User: The target is a DUF1963 domain-containing protein from Capnocytophaga: MSQDIFNDLFFVRNKSMSFQVSEKDTVLGSRIGGNEPIFFSEQRIRELNLTNHLYFMTISNDLIKEIDTEFSVFIPKKIEDTLYPKHNILCVGHPFSNRKEGISSFSNSNIVGRKLVIGNLQEDIEEIEDEEEEESFFESVYGNKIGGNPSLLQEEDYYFSNLKTNNFDFIFQFDESSYQKGQVKGNKPFLNGIIYFYGKINNHKISNIIVGFWQKG
The starting minibinder is: LEDLTPEERERVRRILFAQLVAKAAADGDPLARYVLAQLRDGNFGPDARAFYKIFEGREKFSPARQQALDQAFADVPPGATLQEVLARYRELR

A model of the two together, with the target as the first chain:
């Protein structure tokens, strides 16, 4: 990502980058559902206290180039709070790692694995004048975005207080309405809501990613 | 008003939004009629937020494209997905 785009997304925050859940799966890179990365051996799962969690997604530098590694998101089998850290949703940084093959006790079998694909740069468009601007607008109606400002389902200040106090900056959000048809069997983990990820930004690098909060739909 | 809990504020927001949609539907807005029918029938699919965003941003489209959007929403059956509405819209524009 160029320095100008990085500043527009994460410093000025007047633009955002869309992304989508693909119809295709992937073994490496950013993905949601399916099996956890091979990195997560049974021993490592125990050491990280993930035995009562299920794998949710992996974000790699194919989606957010400013992260040095990948990180994987593990959700508790029962999510009882919306705010970090009480929601007990864990983001674990790790080396680039292929998806585990076969059957896993730590995968969420209700979510079919799909690749996450970066979309287009979004900005506030006053008038839609051509098909490119039109398609950009239609992409923006889903809440999958990187950078800019968080797009809340409920406009409440209390979601931000702890994050500001601890100097966490908004990084990206995932909208559960964006799953592929039939990708989720049964209930969506976040009740068709949006999950908001925060992190530390230093010298144009992003680290210490957490789920700041989530909101049900 | 400022003394409301977060849950009470959200309920108020939902009521005000429903009134806005109902007013637009009464004035003949096909998108608002579609959204209102979805709310009343409980047929509102996972694309609810996307439809609301199109409703909020429709004035950004040219009059000809707004007319095509209106016709697309009028043409699709209840419960149509965003992709189905947009496919119809692309035929009409």
Where do they meet?

Model: The binder covers a target helix carrying hydrophobic F137, F138 and V141, with Y142 just beyond it. Acidic target residues, including E131, E134, E135, E156 and D175, face binder arginines. All structures and binding changes here are computed, not measured.

User: For the first trial, I'm thinking about R65->N and R93->K in the binder. Worth it?

Model: Probably, yes. A gain in binding is predicted. Both arginines form salt bridges with the target's E134, and R93 also pairs with E131. Afterwards K93 keeps only the E134 bridge, while N65 just grazes that residue. These thinner contacts don't explain the gain, but the variant becomes the current lead.

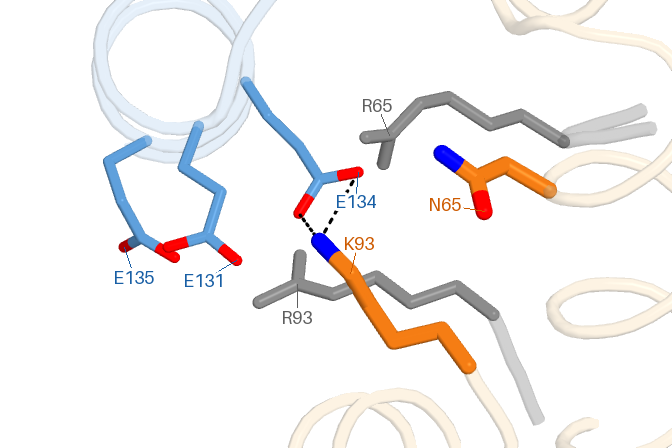
R93->K and R65->N near the target's E131, E134 and E135, with old side chains gray, new ones orange and target residues blue. Here and below, any dashes link polar atoms that lie close in one sampled model; some don't hold up in repeat predictions, and the text doesn't count them.

User: What's R49->Y likely to do to binding?

Model: Likely diminish it sharply, with no reliable placement on the target. In helix 3, R49 pairs with the target's D175, hydrogen-bonds to the N192 backbone and rests against L153. Tyrosine cannot replace that salt bridge, which may matter in this background. The current lead stays.

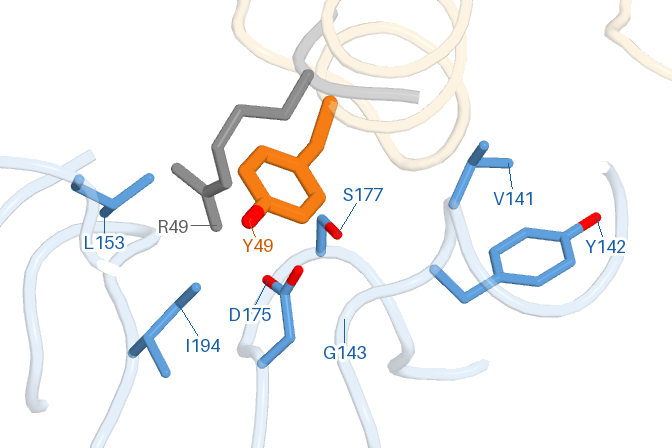
R49->Y with the target's V141, Y142, L153 and D175.

User: Does R49->Y together with R14->H, E84->D and L86->F weaken the interaction?

Model: No, the predicted interaction tightens, and all four changes enter the current lead. Y49 now lies against the target's V141, Y142, G143, S151 and I194, trading charge pairing for ring packing. In helix 5, F86 retains leucine's contact with the target's F138 and adds V141. Neither H14 nor D84 makes a steady contact. Elsewhere, binder N65 gains a hydrogen bond to E134, while D47 loses one to Y142.

Since tyrosine alone fares badly, its value depends on its companions. Fuller packing by F86 is a plausible reason, though that change isn't isolated.

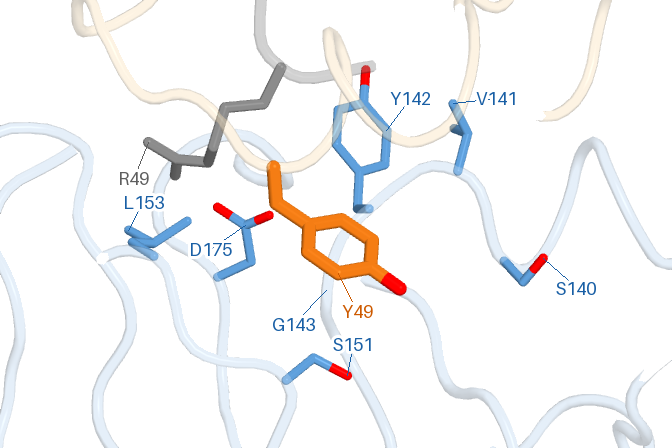
R49->Y among the target's V141, Y142, G143 and S151.

User: Do E10->W, R13->L, Y49->T and L82->W make this a better binder?

Model: No, a much worse one by prediction, without a dependable pose. E10 and R13 only brush the target in the current lead, but Y49 and L82 both cover its V141 and Y142. Threonine may be too short there, or tryptophan too bulky. The changes are dropped.

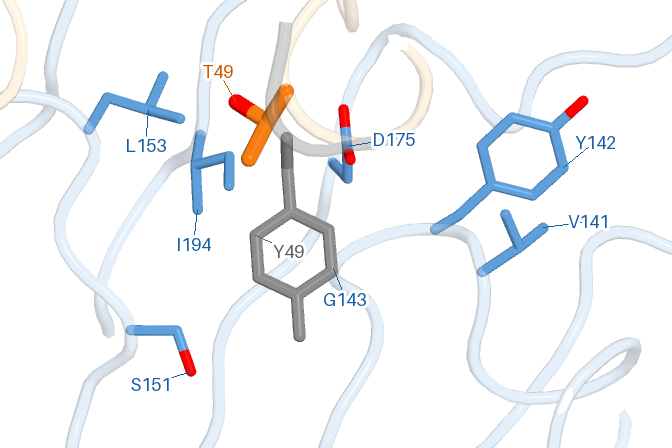
Y49->T near the target's V141, Y142 and I194, with the variant laid onto the earlier pose.

User: Comment on whether I54->L favours or disfavours binding.

Model: It favours binding in the prediction and joins the current lead. Both side chains sit against the target's F137 and V141, and the only added contact is a distant one, binder P6 with the target's Y158. The contacts say little about why. Leucine may fit the same hydrophobic surface more comfortably, and it generally suits a helix better.

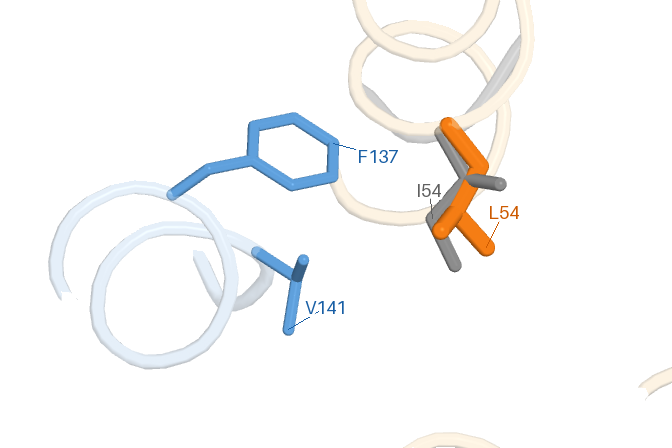
I54->L beside the target's F137 and V141.

User: Which direction does affinity move with H14->Q, N43->Q, F44->L and N65->H?

Model: Steeply downward, as modelled, and the binder finds no clear position. In the current lead, loop residue F44 packs against the target's Y142 and S177, and N65 hydrogen-bonds to E134. N43 makes only glancing contact and H14 nothing steady. Losing the ring or the hydrogen bond could be responsible, and none of the four is kept.

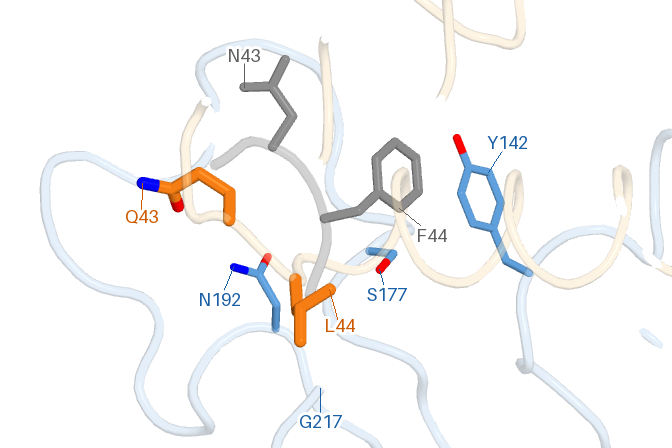
F44->L and N43->Q near the target's Y142, S177 and N192, with the variant placed on the earlier pose.

User: I'm thinking about P6->E, A48->M, K53->L and Y89->W. Worth it?

Model: Probably not; binding is predicted to fall heavily, leaving the pose uncertain. P6 lies against the target's E156 and Y158, so glutamate would put like charges together. K53 rests on the target's S140 and V141, while A48 has no steady partner. Y89 packs against the target's F138 and hydrogen-bonds to E134 through a hydroxyl that tryptophan lacks. With several possible causes, the whole set is left behind.

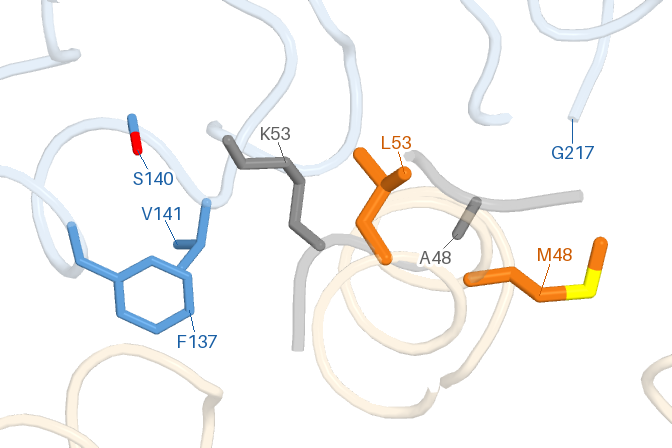
K53->L and A48->M near the target's F137, S140 and V141, with the variant overlaid on the earlier pose.

User: What's L82->Q likely to do to binding?

Model: Likely diminish it greatly; no convincing complex emerges. L82, in helix 5, covers the target's V141 and Y142. A polar amide is probably a poor partner for that greasy surface, so leucine stays.

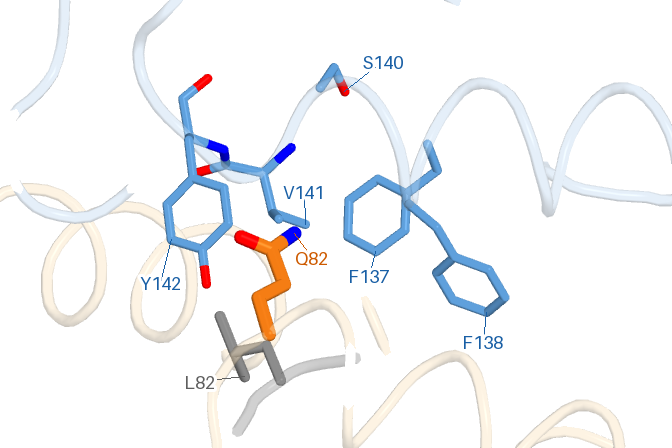
L82->Q by the target's V141 and Y142, with the variant set on the earlier pose.

User: Does G45->A weaken the interaction?

Model: Yes, it is predicted to weaken it. This loop glycine skims the target's N192 and G217. Alanine packs against N192, but binder F44 loses its hold on Y142 and S177, and binder D47 switches its hydrogen bond from Q154 to S177. Even a new salt bridge from binder K60 to D124 doesn't compensate. The methyl group seems to disturb the loop, and glycine is retained.

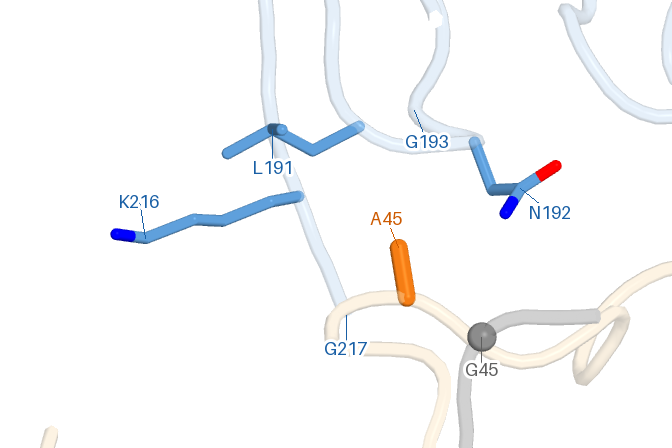
G45->A near the target's N192, G193 and G217.

User: Does F86->I make this a better binder?

Model: No, a far worse one is predicted, with no settled pose. F86 spans the target's F138 and V141. Earlier leads manage with leucine here, so losing the ring may not be the whole story. Isoleucine branches close to the backbone, which could suit both the helix and this surface poorly. The current lead keeps F86.

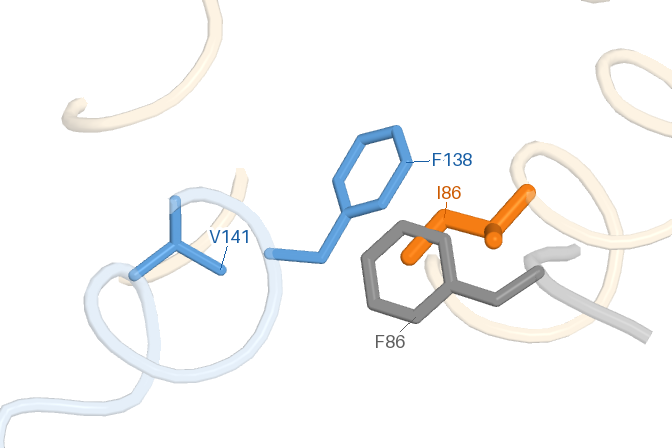
F86->I next to the target's F138 and V141.

User: Comment on whether G45->S favours or disfavours binding.

Model: It strongly disfavours predicted binding, and the binder's placement becomes unreliable. With alanine also losing ground, the loop beside the target's N192 probably needs glycine's small size or backbone freedom. G45 remains.

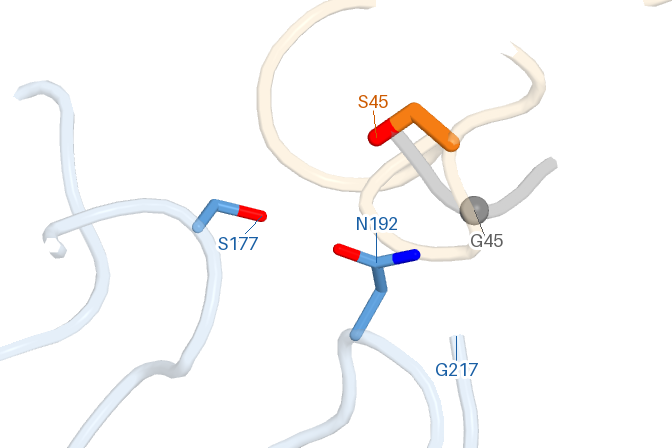
G45->S near the target's S177, N192 and G217, with the variant laid onto the earlier pose.

User: Which direction does affinity move with G42->L and A50->E?

Model: Far downward in the prediction, with no trustworthy pose. G42 only grazes the target's N192, while A50 nestles against its V141 and Y142. Glutamate would bring bulk and charge to that hydrophobic spot, and leucine might strain the loop. Either could explain the loss, and neither is kept.

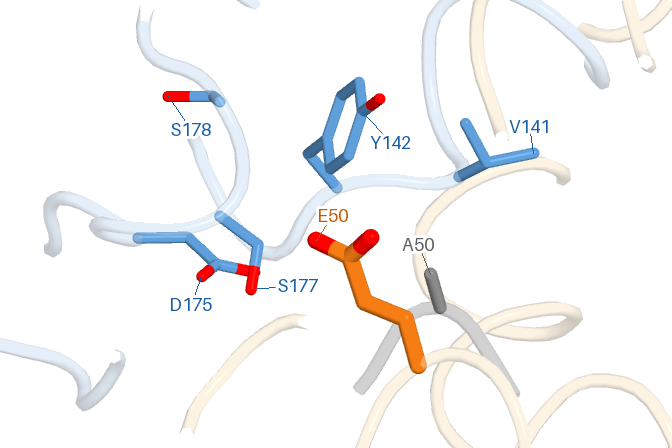
A50->E near the target's V141, Y142 and D175, with the variant placed on the earlier pose.

User: How about K60->N, F61->I, Q66->L and Y89->F? Worth it?

Model: Probably not; a large drop in binding is predicted, and the complex is poorly defined. K60 runs along the target's loop from I125 to I128, hydrogen-bonding to its backbone. F61 packs among the target's I128, E134, F137 and F138, while Q66 has no regular contact. The changes shorten K60, remove the F61 ring and cost Y89 the hydroxyl that bonds to E134. Any of these might hurt, and the current lead stands.

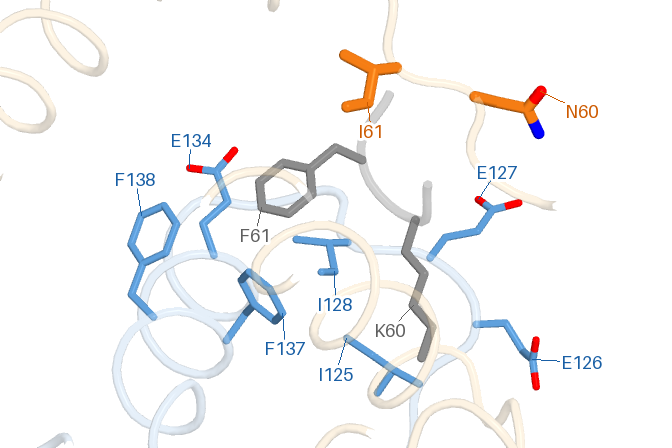
F61->I and K60->N by the target's I125, I128, F137 and F138, with the variant overlaid on the earlier pose.

User: What are Y49->A, A50->L, N65->R and Y89->L likely to do to binding?

Model: Likely diminish it severely, with no credible docking arrangement. The changes strip away the Y49 ring, enlarge A50 against the target's V141 and Y142, and replace both residues that hydrogen-bond to its E134. Arginine at 65 pairs with E134 in the starting design, so the lost rings or crowding seem likelier causes. Nothing carries forward.

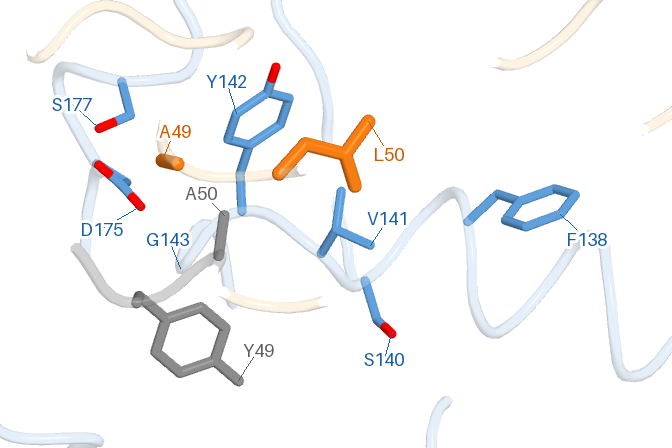
Y49->A and A50->L near the target's V141, Y142 and G143, with the variant set on the earlier pose.

User: Do E10->D, F44->Y, L82->I and R90->K weaken the interaction?

Model: Yes, the modelled interaction weakens greatly, and the binder shifts. I82 still covers the target's V141 and Y142, and K90 keeps the salt bridge to E135 while adding contact with F138. But Y44 leaves the target's Y142 and S177 and merely brushes L153. E10's contact with the target's Q154 gives way to D10 sitting near the like-charged E155, and binder R9 loses its bridge to E156. That points tentatively to positions 10 and 44. The current lead is unchanged.

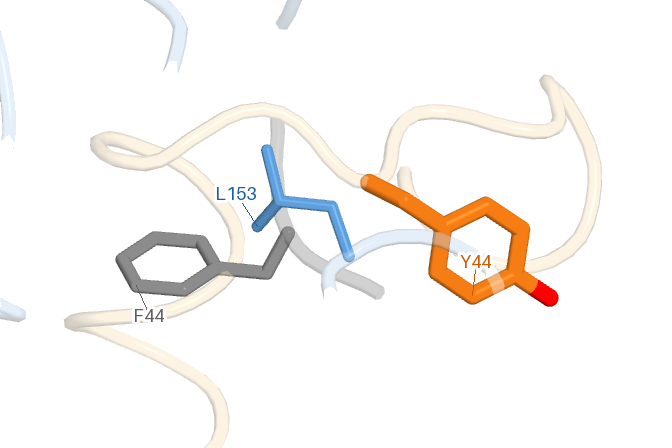
F44->Y near the target's L153, with the old binder laid onto the new pose.

User: Which design comes out best, and what does this target want?

Model: The best carries R14->H, R49->Y, I54->L, R65->N, E84->D, L86->F and R93->K. It has a confidently modelled interface and is predicted to bind far better than the start.

Its sequence is: LEDLTPEERERVRHILFAQLVAKAAADGDPLARYVLAQLRDGNFGPDAYAFYKLFEGREKFSPANQQALDQAFADVPPGATLQDVFARYRELK

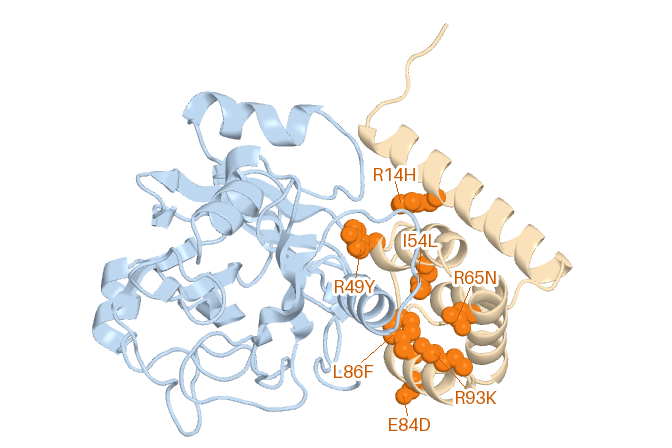
The whole final complex, with the target pale blue, the binder pale orange and side chains that differ from the start as orange spheres.

The predictions favour close hydrophobic cover of the target's F137, F138, V141 and Y142. Single changes support binder leucines at 54 and 82, phenylalanine over isoleucine at 86, and glycine at 45. Y49 works only with accompanying changes. The case for rings at 44, 61 and 89 and a small A50 is softer, because it rests on contacts and grouped changes.

Around that core, the favoured design meets target acids with complementary binder groups: N65, Y89 and K93 at E134, R90 at E135, and R9 and R13 at E156. Its K60 holds the backbone of the target's I125 and I128.

The predictions argue against glutamine at 82, branching near the backbone at 54 or 86, and adding a side chain at 45. Less certainly, they discourage trimming the interface rings or placing acids near the target's E155 and E156.